# A nanobody against a Nocardia DUF1918 domain-containing protein

The target was a DUF1918 domain-containing protein from Nocardia.

Target sequence: MPSRRSAKNSLSDSDIRQLAAAVDAGRSPTVWFTADAVGIEEGRSGKVVAVADPGEPDFLHVRPAGSGDTLAFSPTELTLTRPRRNPPRASR

Starting nanobody, numbered sequentially along the chain: QVQLVESGGGLVQPGGRLRLSCAASGFTGNIRLMQWYRQSPGTERELVAAINLSSGKTDYGDSVKGRFTISRDNAKTTVYLEMNSLKPEDTATYYCSAFRGRYKYWGRGTQVTVSS

Modelled complex:
């Protein structure tokens, strides 16, 4: 049977503090969606536009790449680890 | 409980300007992000502008960049949308939104009509 890929790349408490600091400084740091993300393909990138109170569910407000919308996500749905992939065959 | 109230819409000629307001109440804790969306009949809502209420950082949809400005009051419970150089394409219902948890809450909207 295929082994399950580890999902331990999701955001840690330290990662969340780093993202919050960057957002407070006026940046929009890049994150990537994990396999746990609801409604968004794994490996898609997004920009963090706000970090709400960690006591709230889904306190990371992210604009996914190619989207004209901002959505709320939990830390388990996001990672700072850029996914590896071959470039698509863009000549097509 | 949670309430967002837009105001300032109206009828204006092309090239004109309007200022929309959105007042938030009933939210627990500090609101971190407030946004303006718009929708014309038969279309999906589109993001117009967003402001991070903590940092003051703004972002805009491509079709409004350079013409619209989002801003906030000192209490960070009201945001404004200053709309300049209005075009007929800007005709829509404008909605304010904010998050509480995973849910995006909406106001009732305010109509902007740009017509000769």
């Amino acid at each position: 049977m295929p082994s399950r890929r580890s999902a331990k790349n999701s955001l840690s408490d330290s990662d969340i503090r780093q993202l919050a600091a960057a957002v407070d400084a006026g940046r929009s740091p890049t994150v990537w969606f994990t396999a746990d993300a609801v409604g968004i393909e794994e490996g898609r990138s997004g920009k963090v536009v706000a970090v709400a109170d960690p006591g709230e569910p889904d306190f990371l407000h992210v604009r996914p790449a190619g989207s004209g919308d901002t959505l709320a996500f939990s830390p388990t749905e996001l990672t700072l680890t850029r996914p590896r992939r071959n470039p698509p065959r863009a000549s097509r | 409980q949670v309430q967002l109230v837009e105001s300032g819409g109206g009828l204006v000629q092309p090239g004109g300007r309007l200022r929309l307001s959105c007042a938030a109440s009933g939210f627990t804790g500090n609101i971190r992000l407030m946004q303006w969306y718009r929708q014309s009949p038969g279309t999906e809502r589109e993001l117009v502008a967003a402001i991070n209420l903590s940092s003051g950082k703004t972002d805009y949809g491509d079709s409004v960049k350079g013409r619209f400005t989002i801003s906030r009051d000192n209490a960070k419970t009201t945001v404004y949308l200053e709309m300049n150089s209005l075009k007929p394409e800007d005709t829509a219902t404008y909605y304010c939104s904010a998050f509480r948890g995973r849910y995006k809450y909406w106001g009732r909207g305010t109509q902007v009509t740009v017509s000769s």

All structures were predicted, and each outcome came from comparing computed interfaces rather than from measurement.

## CDR2 and CDR3

The first step changed the binder's Ser55 to Arg in CDR2, and the prediction was much weaker binding. The serine had rested against Asp24 in a target helix. Arginine might have paired with that acid, but the variant could not be placed reliably, perhaps because the site needed a small, neutral side chain.

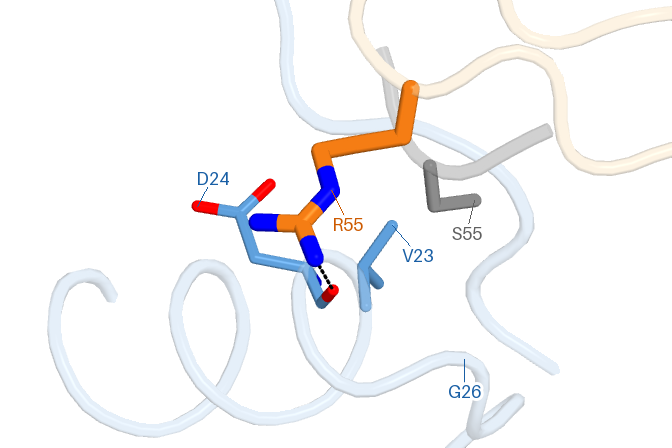
Ser55 to Arg, with the old side chain gray, the new one orange and target Val23, Asp24 and Gly26 blue. In every panel, a dashed line is a polar contact in that particular model; some don't hold up in repeat predictions, and the text doesn't count them.

With Ala50 to Asp in CDR2 and Phe99 to Tyr in CDR3, predicted binding dropped sharply. Binder Ala50 had only grazed target Arg63, whereas Phe99 had lain against target His61, Thr70, Leu71 and Ala72. No convincing complex emerged. Burying either the new charge or the new hydroxyl could have been costly.

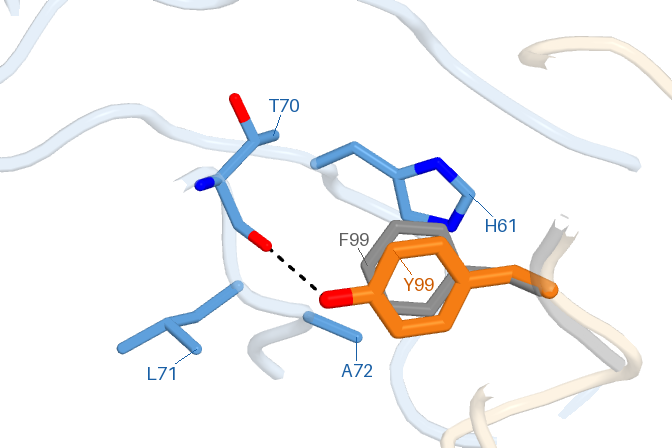
Phe99 to Tyr beside target His61, Thr70, Leu71 and Ala72.

For Gly101 to Trp with Lys104 to Arg, both in CDR3, the computed verdict was a large loss. Gly101 had skimmed the target's Glu56–Asp58 loop, while Lys104 had formed a salt bridge with target Asp69 and a hydrogen bond to the backbone of target Thr70. Both replacements added bulk, but without a dependable model I could not single out either.

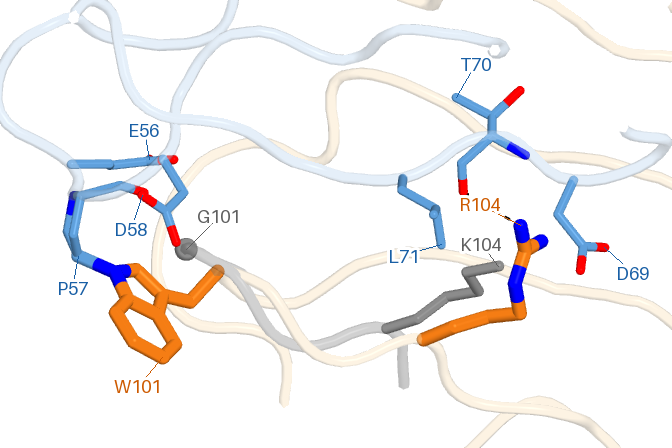
Gly101 to Trp and Lys104 to Arg near target Glu56–Asp58 and Asp69–Leu71.

Once Phe99 alone was changed to His, the binder was expected to grip far more loosely than the current lead, still the starting design. Its position became uncertain. A smaller, more polar ring probably could not replace phenylalanine's packing across the target's strands.

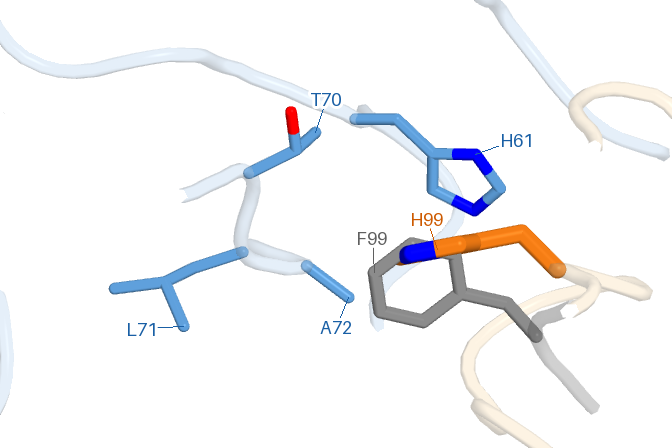
Phe99 to His, overlaid on the earlier pose, with target His61 and Thr70–Ala72.

The next substitution, Ser54 to Arg in CDR2, was predicted to strengthen binding. Serine had scarcely reached target Asp24, but the longer, positive arginine lay against it and formed a salt bridge, the likely source of the gain. Elsewhere, binder Leu33 picked up target Thr70, and binder Arg102 gained a salt bridge to target Glu77 and a hydrogen bond to the backbone of target Ala72. This design became the current lead.

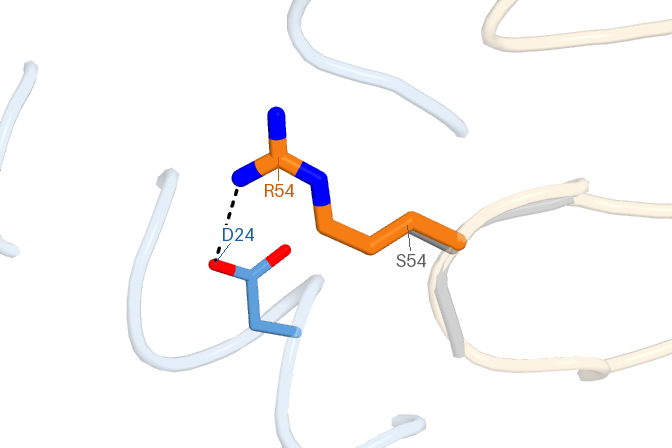
Ser54 to Arg beside target Asp24.

## Across the target's strands

Given Arg32 to Ile in CDR1 and Arg102 to Asp in CDR3, modelled binding fell steeply. Arg32 had leaned on target Ala52, and Arg102 had paired with target Asp58 and Glu77. No clear binding mode remained. I suspected repulsion between the new aspartate and those acids, though the isoleucine could also have mattered.

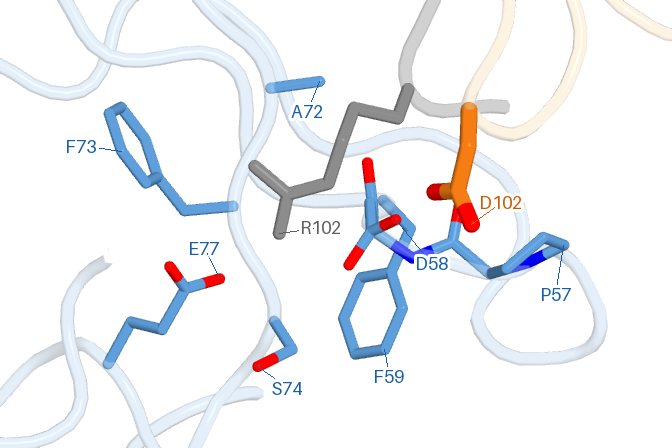
Arg102 to Asp, overlaid on the earlier pose, near target Asp58, Ala72 and Glu77.

The computed call on Asp59 to Thr in CDR2 was much weaker binding. The aspartate had formed a salt bridge with target Arg63, which neutral threonine could not reproduce. That loss plausibly explained why the variant found no settled position.

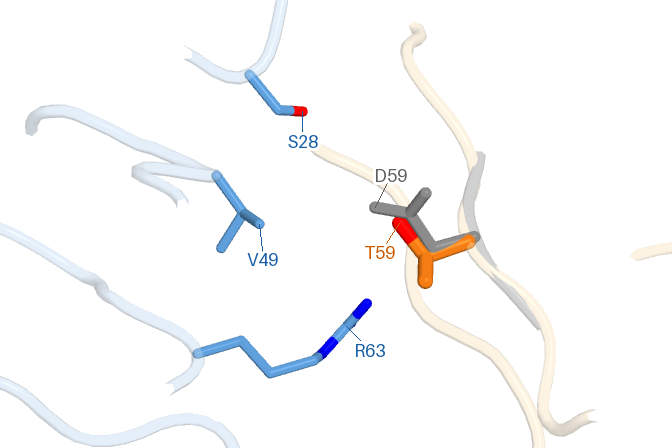
Asp59 to Thr, overlaid on the earlier pose, near target Ser28, Val49 and Arg63.

After Arg32 to Lys, the binder was predicted to hold far less tightly than the current lead. Lysine kept both the charge and the contact with target Ala52, so local contacts did not explain the result. Binder Arg102, however, lost its bonds to target Glu77 and the Ala72 backbone, suggesting an indirect effect on CDR3.

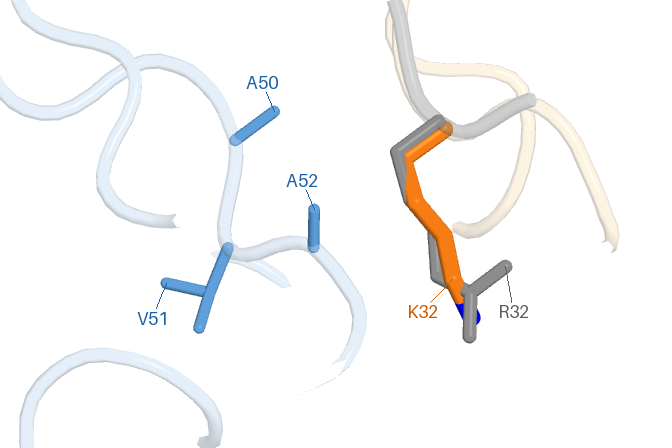
Arg32 to Lys beside target Ala50, Val51 and Ala52.

Leu33 to Ile in CDR1, together with Gly101 to Lys, was expected to weaken binding greatly. Leu33 had nestled against target Val49, Ala50, His61 and Thr70. The new complex was too uncertain to read, but isoleucine's earlier branching could have spoiled that fit, or lysine could have crowded CDR3.

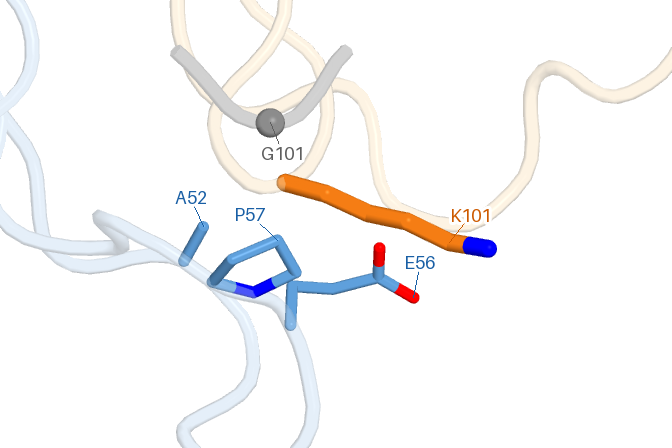
Gly101 to Lys, overlaid on the earlier pose, near target Ala52, Glu56 and Pro57.

With Gln35 to Leu in CDR1 and Lys57 to Gly in CDR2, predicted binding rose. Gln35 had hydrogen-bonded to target Thr70, which leucine only brushed. Lys57 had touched target Gly26, whereas glycine made no lasting contact. Binder Leu33 also let go of target Thr70.

The gains lay elsewhere: binder Asn30 hydrogen-bonded to target Glu56, framework Leu47 settled against target Asp69, and the backbone of framework Tyr60 hydrogen-bonded to target Arg63. I inferred that the binder had reseated slightly, although neither substitution could be credited alone. Both joined Arg54 in the current lead.

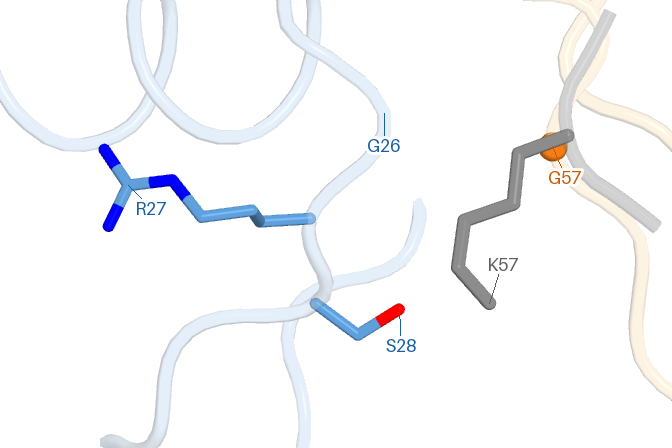
Lys57 to Gly near target Gly26, Arg27 and Ser28.

For Leu33 to Gly, the prediction was a severe weakening. Leucine had still covered target Val49 and Ala50, and without it no trustworthy arrangement appeared. Glycine presumably left this hydrophobic patch bare and may also have loosened CDR1.

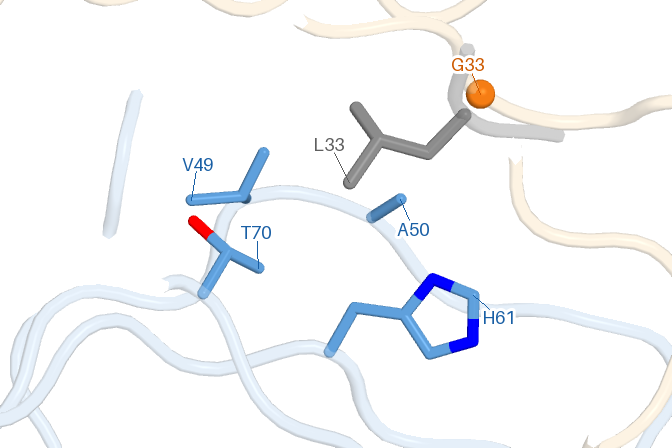
Leu33 to Gly beside target Val49, Ala50, His61 and Thr70.

## Around the target's charged side chains

Once Ser55 to Asp and Arg102 to Leu were made, the modelled grip was far looser than the current lead's. The orientation was unresolved, but either substitution offered an explanation. One put an acid next to target Asp24, and the other removed the charge that had paired with target Asp58 and Glu77.

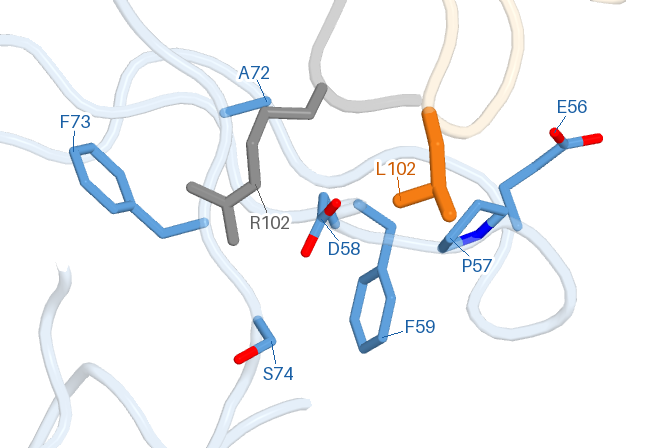
Arg102 to Leu, overlaid on the earlier pose, near target Glu56–Phe59 and Ala72–Ser74.

Gly101 to Trp with Arg102 to Glu was predicted to weaken binding substantially. A large ring replaced the glycine that had skirted target Pro57, Asp58 and Ala72, and the neighbouring charge was reversed. Crowding and repulsion were both plausible, with no reliable structure to distinguish them.

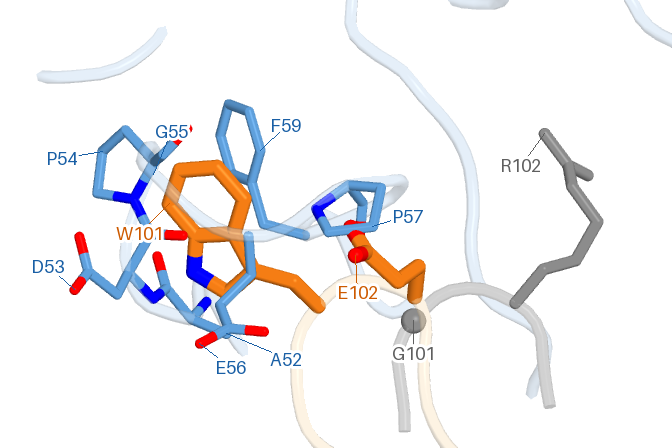
Gly101 to Trp and Arg102 to Glu, overlaid on the earlier pose, near target Ala52–Pro57.

Given Arg54 to Asn and Asp59 to Gln, computed binding dropped a long way. Neutral amides replaced the salt-bridge partners of target Asp24 and Arg63, and the binder could no longer be placed with confidence. The earlier single substitutions at these positions suggested that both losses contributed.

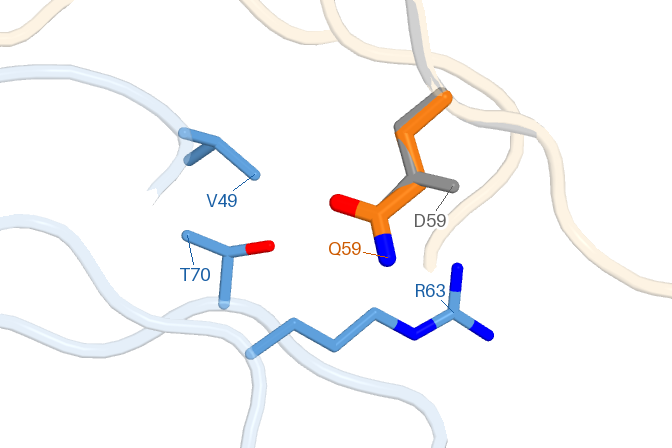
Asp59 to Gln, overlaid on the earlier pose, near target Val49, Arg63 and Thr70.

The call on Lys104 to Gly was a large predicted loss. Glycine had no side chain to reach target Asp69 or the Thr70 backbone, and no credible complex formed. The missing salt bridge seemed the likeliest cause, perhaps with added flexibility in CDR3.

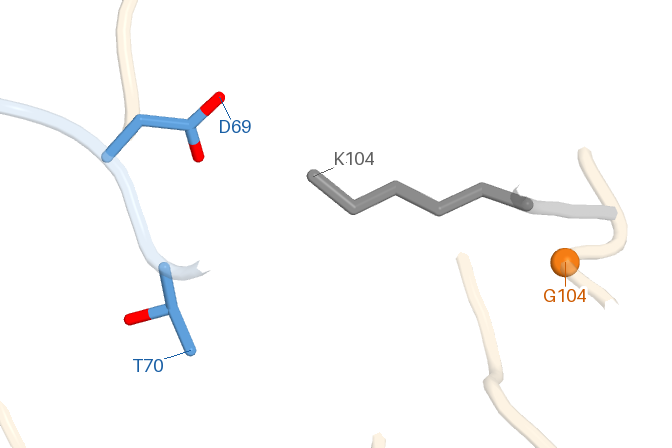
Lys104 to Gly, overlaid on the earlier pose, beside target Asp69 and Thr70.

After Gly101 to Leu alone, the binder was expected to hold much more weakly than the current lead. Its placement was doubtful, and glycine's faint contacts with target Pro57, Asp58 and Ala72 explained little. Limited room, or a backbone conformation that needed glycine, would have fitted this and the tryptophan and lysine variants.

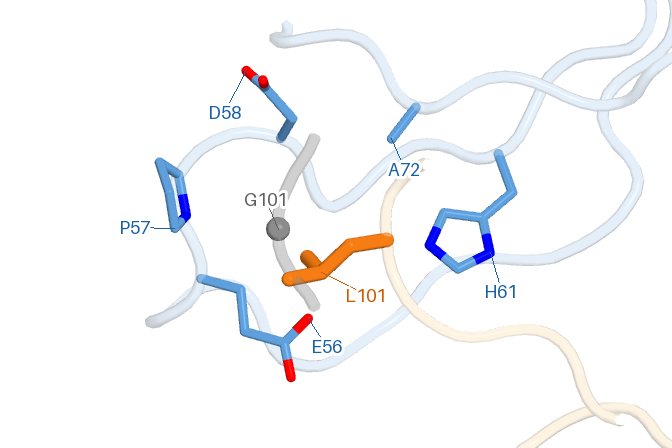
Gly101 to Leu near target Glu56–Asp58, His61 and Ala72.

Asn52 to Ile in CDR2, paired with Arg102 to Tyr, was predicted to weaken binding severely. Asn52 had hydrogen-bonded to the backbone of target Val49, which isoleucine's side chain could not do, and tyrosine lacked the charge for target Asp58 and Glu77. The model gave no firm arrangement, and either loss could have been responsible.

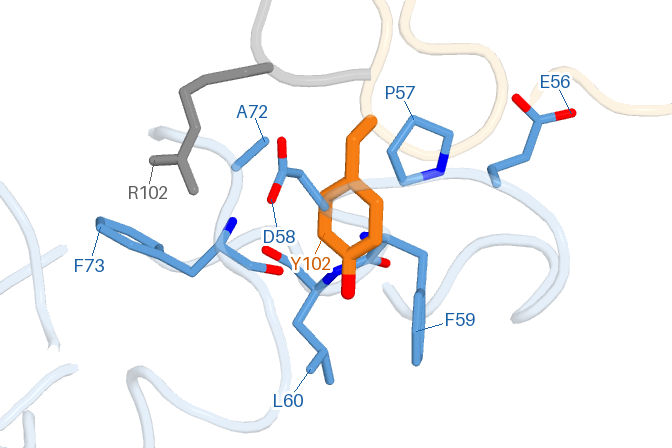
Arg102 to Tyr, overlaid on the earlier pose, near target Glu56–Leu60, Ala72 and Phe73.

## The whole interface

The best design carried Gln35 to Leu, Ser54 to Arg and Lys57 to Gly. It was predicted to bind far better than the start, with moderate confidence in the modelled interface.

Final sequence: QVQLVESGGGLVQPGGRLRLSCAASGFTGNIRLMLWYRQSPGTERELVAAINLRSGGTDYGDSVKGRFTISRDNAKTTVYLEMNSLKPEDTATYYCSAFRGRYKYWGRGTQVTVSS

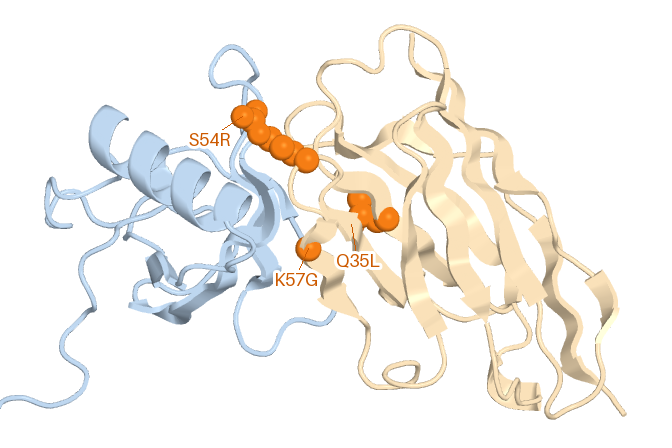
The final complex, with the target pale blue, the binder pale orange and side chains that differ from the start as orange spheres.

The predictions favored a hydrophobic centre surrounded by complementary charges. At the centre, binder Leu33 covered target Val49 and Ala50, and the nonpolar ring of Phe99 lay on target His61 and Thr70–Ala72. Around them, positive binder residues met target acids: Arg54 with Asp24, Arg102 with Asp58 and Glu77, and Lys104 with Asp69. The binder's negative Asp59 answered target Arg63. The case for Arg102 was less direct, since it was never changed alone. Binder Asn30, Tyr37 and Asn52 supplied hydrogen bonds whose individual worth went untested.

The models also favored keeping the binder's Arg32, a small neutral residue at 55 and glycine at 101, along with Leu35 and Gly57 as a pair. They argued against removing or reversing the paired charges, shrinking the central side chains or making them more polar, and adding bulk at 55 or 101, even with a target acid nearby.